Client: The target is an MPN domain-containing protein from Leptospirillum: MGLSGSRLLRTEVRLPETLAREILLHCQSVRPEEGCGLVASDSSGEPVAVLSVTNAFHFPVRYQMETREQFDAMKRLRREGWSLWAIFHSHPHSEPAPSPTDIRLAFYPDCYYLIAGLGTDPPVIRCFTIVDGVVSEASLKRVS

The starting minibinder is: MEREIVRLAKEGLEKGNYKEVLRELFKKYRQEIPIHIPLEEALKNAKKTLELILDYFEEALAQ

Consultant: All structures and binding effects here are computed estimates, untested by experiment.

Client: I'm tempted to drop Ile35Met+Ile37Tyr from the panel. Would I miss a better predicted binder?

Consultant: No, it is predicted to bind about the same, so the starting design remains the incumbent. In the binder's loop, Met35 loses contact with target Thr67, while Tyr37 gains a hydrogen bond to it. Binder Glu59 also loses its salt bridge to target Arg78. These shifts may cancel out.

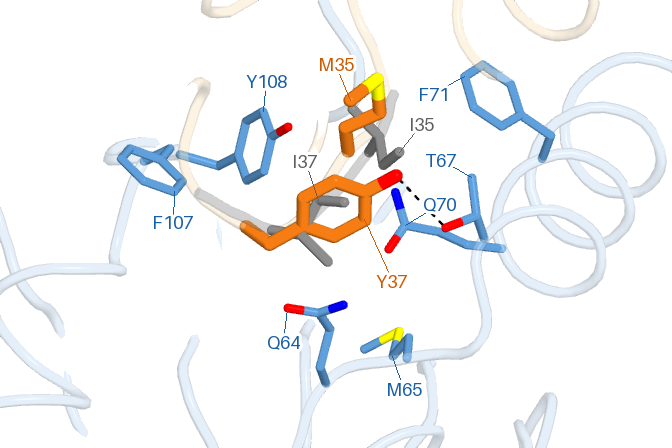
Ile35Met+Ile37Tyr near target Gln64, Thr67 and Phe71, with old side chains gray, new ones orange and target residues blue. Each close-up shows one of several predicted models, with close polar atoms joined by dashes; only those that persist from model to model count as bonds in the text.

Client: Is modeled binding enhanced by Tyr56Met?

Consultant: No, it is greatly diminished. Tyr56, in the binder's fourth helix, lies against target Phe71, Met74, Lys75 and Arg78. With methionine, no reliable bound arrangement emerges, suggesting that a flexible chain cannot replace the broad ring.

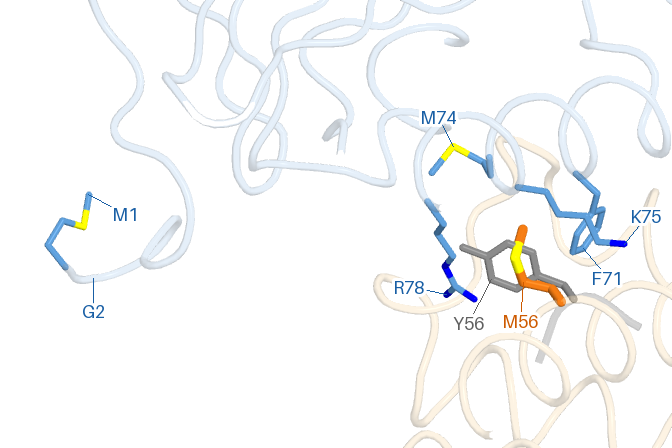
Tyr56Met with target Phe71, Met74, Lys75 and Arg78.

Client: Does His36Gln strengthen the predicted hold on the target?

Consultant: Yes, it does, and this candidate becomes the incumbent. In the loop, Gln36 keeps histidine's hydrogen bonds to target Gln70 and the Leu105 backbone, and adds one to Tyr63. It also trades packing against target Tyr108 for Phe107. Its flexible amide probably reaches these polar partners more easily.

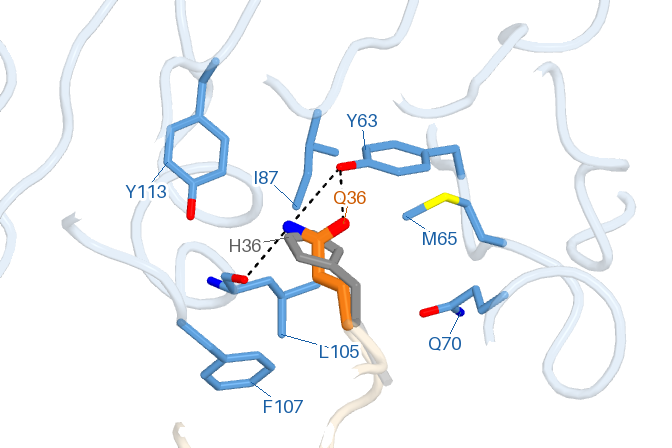
His36Gln among target Tyr63, Met65, Gln70, Leu105 and Phe107.

Client: Is predicted binding worse after Glu2Asp than in the incumbent?

Consultant: No, it is about the same, so the incumbent stays. Neither acid at this first-helix position makes lasting target contact. Binder Gln36 loses its hydrogen bond to target Leu105, apparently at little cost.

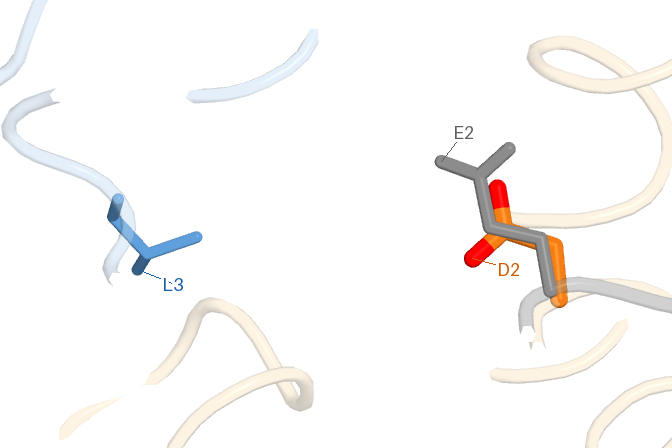
Glu2Asp with target Leu3.

Client: Would dropping Glu2Arg+Ala60Gln mean missing a better predicted binder?

Consultant: No, drop it; predicted binding declines. Binder Arg2 makes no stable contact, and Gln60, in the fourth helix, rests against target Arg78 as alanine does. Binder Gln36 again loses its Leu105 bond, but Glu2Asp tolerates that, so the contacts leave this decline unexplained.

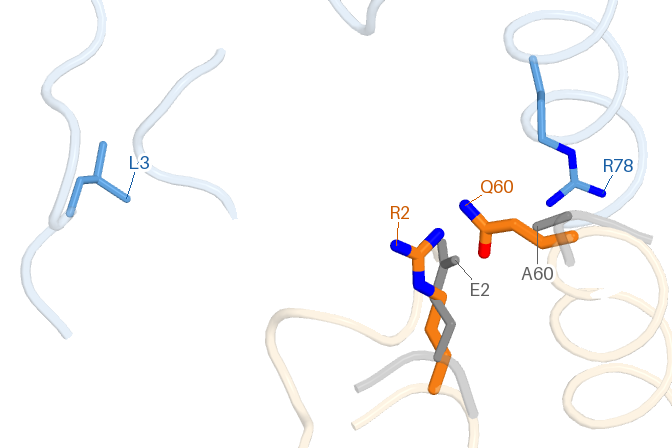
Glu2Arg+Ala60Gln with target Leu3 and Arg78.

Client: Does Tyr56Leu enhance computed binding?

Consultant: No, it diminishes it sharply, leaving no dependable model of the complex. Like methionine, leucine is hydrophobic but lacks tyrosine's ring and hydroxyl. Hydrophobicity alone seems insufficient for the target surface between Phe71 and Arg78.

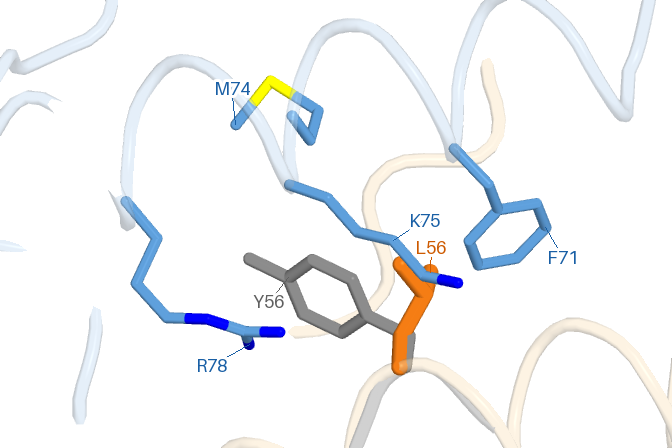
Tyr56Leu laid onto the earlier pose, beside target Phe71, Met74, Lys75 and Arg78.

Client: Is Arg30Tyr+Ala60Glu expected to strengthen the hold?

Consultant: No, predicted binding gets far weaker. Arg30, in the binder's second helix, packs against target Phe107 and hydrogen-bonds to Tyr108, whereas tyrosine only grazes Phe107. Binder Glu60 gains a salt bridge to target Arg78, and Pro38 picks up contact with Phe107. Losing arginine may outweigh those gains, but neither change is seen alone.

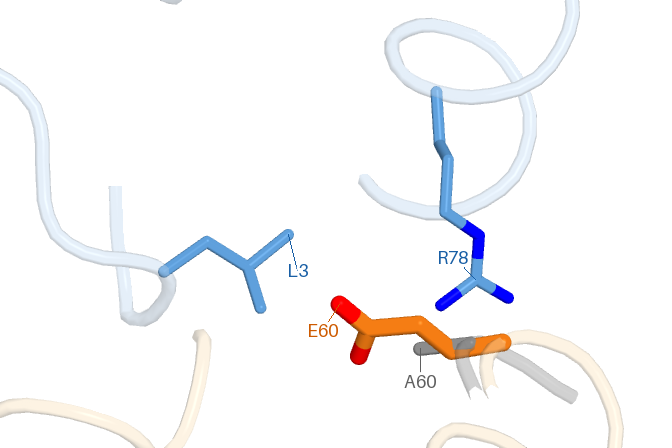
Ala60Glu with target Leu3 and Arg78.

Client: Does Ile33Thr+Tyr56Met leave a worse predicted binder than the incumbent?

Consultant: Yes, far worse, with no trustworthy placement on the target. In the incumbent, loop residue Ile33 hydrogen-bonds through its backbone to target Tyr108. Tyr56Met causes a similar collapse alone, so this says little about threonine.

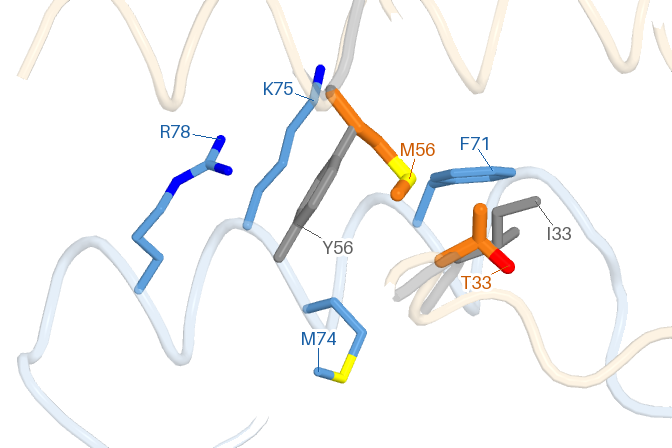
Ile33Thr+Tyr56Met laid onto the earlier pose, with target Phe71, Met74, Lys75 and Arg78.

Client: I'm tempted to drop Ile35Val+Glu41Asp. Would I be passing up a better binder in the predictions?

Consultant: Yes, keep it; it is predicted to bind better and becomes the incumbent. Binder Val35 preserves packing against target Gln70 and Phe71 and the backbone bond to Tyr108, while adding contact with Thr67. In the third helix, Asp41 hydrogen-bonds to target Gln64, which glutamate merely touches. Shorter side chains may fit more snugly, though the credit cannot be divided.

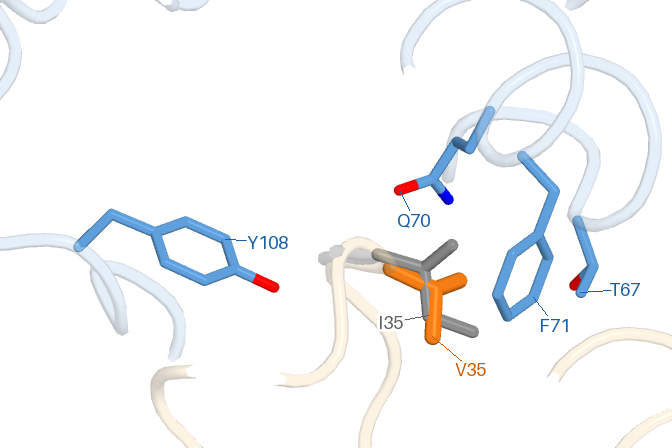
Ile35Val with target Thr67, Gln70, Phe71 and Tyr108.

Client: Is predicted binding enhanced by Leu43Glu?

Consultant: No, it is essentially unaltered, and the change is set aside. Neither residue at this third-helix position steadily touches the target, which probably explains why the new charge matters so little.

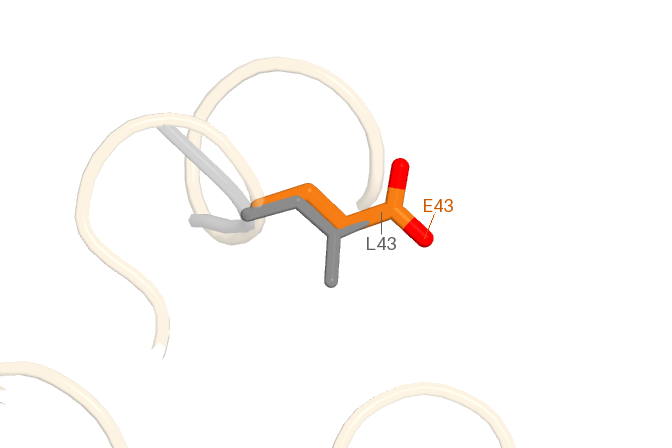
Leu43Glu, with no target residue close enough to draw.

Client: Does Pro38Ser tighten the modeled grip?

Consultant: No, it stays roughly where it was, so proline remains. In the loop, Pro38 sits against target Leu105, while serine only brushes Leu105 and Arg62. Binder Asp41 exchanges its hydrogen bond to target Gln64 for a salt bridge to Arg62, possibly compensating.

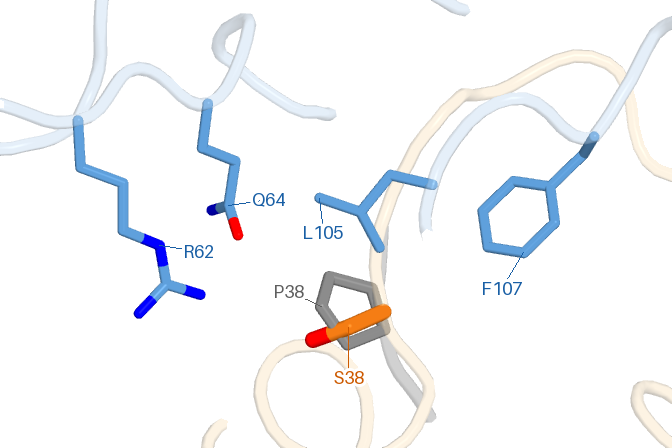
Pro38Ser near target Arg62, Gln64, Leu105 and Phe107.

Client: Is the binder predicted to be worse after Gln31Lys+Asp55Glu?

Consultant: No, about the same, and the incumbent stands. Lys31, in the second helix, keeps glutamine's contact with target Pro109. In the fourth helix, the longer Glu55 retains the salt bridge to target Lys75 and adds one to Arg68, but approaches the like-charged Asp72. Binder Glu59 also loses its bridge to target Arg79, so the charge effects may balance.

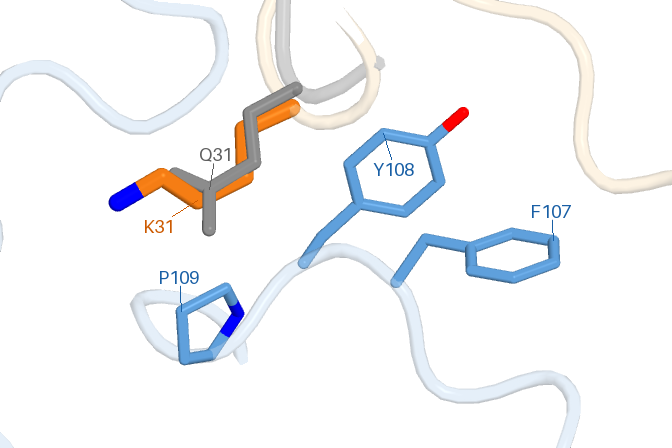
Gln31Lys with target Phe107, Tyr108 and Pro109.

Client: If I drop Leu52Asn+Ile53Tyr, do I lose a better predicted binder?

Consultant: No, drop it; predicted binding falls steeply. Both fourth-helix positions still touch target Phe71, but Asn52 gives up leucine's packing against Thr67 and Arg68. The binder's loop also loses contacts, Val35 with target Thr67 and Ile37 with Gln64. A small polar residue may cover this patch poorly, or the bulky tyrosine may disturb the fit.

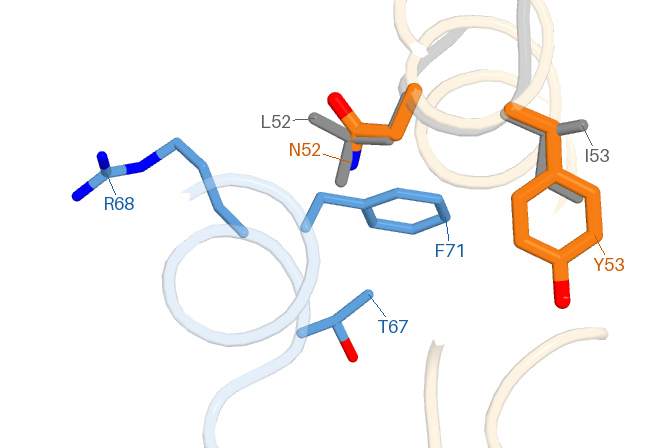
Leu52Asn+Ile53Tyr with target Thr67, Arg68 and Phe71.

Client: Does Lys48Leu enhance binding in the model?

Consultant: No, it is essentially unaltered, so lysine stays. In the incumbent, this fourth-helix residue has no persistent target contact, and leucine only skims target Arg68. Binder Glu59 loses its salt bridge to target Lys75 without evident penalty.

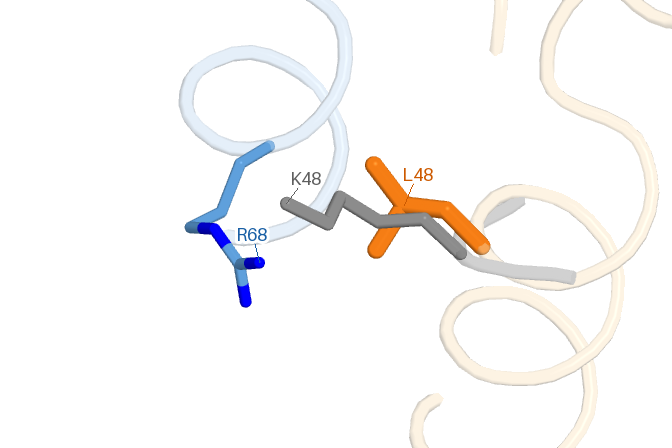
Lys48Leu beside target Arg68.

Client: Would Pro34Trp strengthen the predicted hold?

Consultant: No, it weakens it. In the binder's loop, Pro34 nestles against target Phe71 and Met74. Tryptophan keeps Met74 and reaches Leu38, Gln70, Leu84, Ile87 and Tyr108, but leaves Phe71. Binder Val35 loses target Thr67, and Gln31 trades Pro109 for a hydrogen bond to the Phe107 backbone. The large ring probably displaces a loop that proline helps shape.

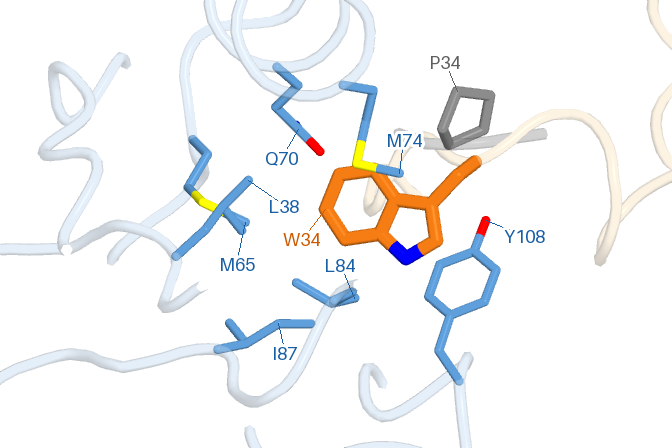
Pro34Trp among target Leu38, Gln70, Met74, Leu84, Ile87 and Tyr108.

Client: Is Ile37Gly+Tyr56Arg predicted to bind worse than the incumbent?

Consultant: Yes, much worse, and no convincing complex forms. Glycine removes the loop side chain that meets target Gln64, while arginine replaces the ring with a positive charge near target Lys75 and Arg78. Either could hurt, though the other Tyr56 substitutions suggest that losing tyrosine is enough.

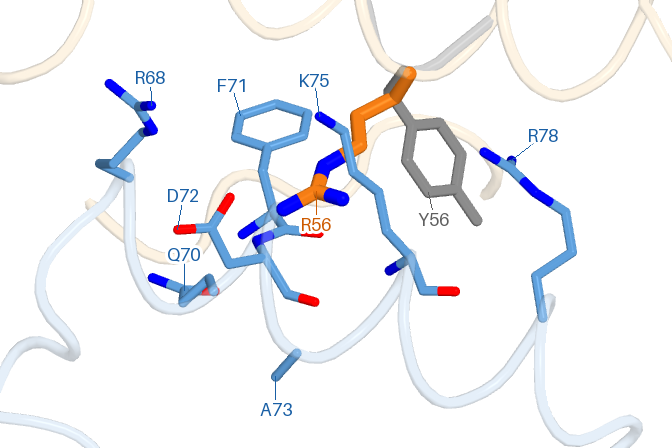
Ile37Gly+Tyr56Arg laid onto the earlier pose, with target Phe71, Lys75 and Arg78 around position 56.

Client: I'm tempted to drop Lys28Arg+Thr49Ile. Would that cost me a better predicted binder?

Consultant: Yes, keep it; predicted binding improves, making it the incumbent. Position 28, in the second helix, makes no steady target contact before or after. In the fourth helix, Ile49 lightly touches target Thr67, where threonine has no lasting contact. Binder Gln36 gains packing against target Tyr63, and Tyr56 gains a hydrogen bond to Arg78. The benefit may be indirect, and cannot be assigned to either change.

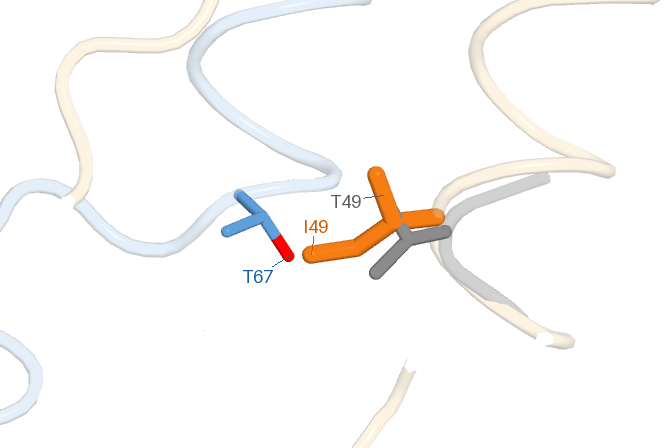
Thr49Ile beside target Thr67.

Client: Which design comes out best overall?

Consultant: This one, carrying Lys28Arg+Ile35Val+His36Gln+Glu41Asp+Thr49Ile. It is predicted to bind far better than the start, with a confidently modeled interface: MEREIVRLAKEGLEKGNYKEVLRELFKRYRQEIPVQIPLEDALKNAKKILELILDYFEEALAQ

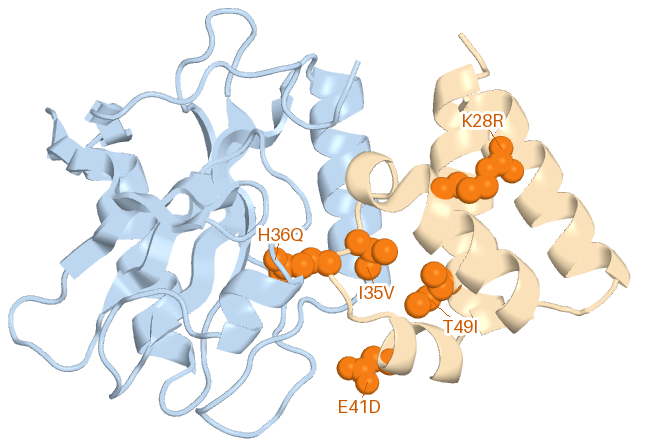
The final complex, with the target pale blue, the binder pale orange and the changed side chains as orange spheres.

Client: What does this target want from a binder?

Consultant: The predictions favor a closely fitting loop and helix that meet around target Phe71. In the loop, they favor compact Pro34 and Val35, with the backbone at 33 and 35 hydrogen-bonding to target Tyr108. Gln36 supplies an amide in a polar network with target Tyr63, Gln70 and Leu105. Nearby, the short acid Asp41 suits target Gln64.

On the fourth helix, they favor Tyr56's aromatic ring across target Phe71, Met74, Lys75 and Arg78, supported by hydrophobic Leu52 and Ile53. Acids at 55 and 59 complement the target's Lys75, Arg78 and Arg79, though extra salt bridges do not guarantee a gain.

They argue against replacing Tyr56 with a nonaromatic side chain or crowding position 34. Arg30 and the Leu52 and Ile53 pair also look worth preserving, although that evidence comes from combined changes.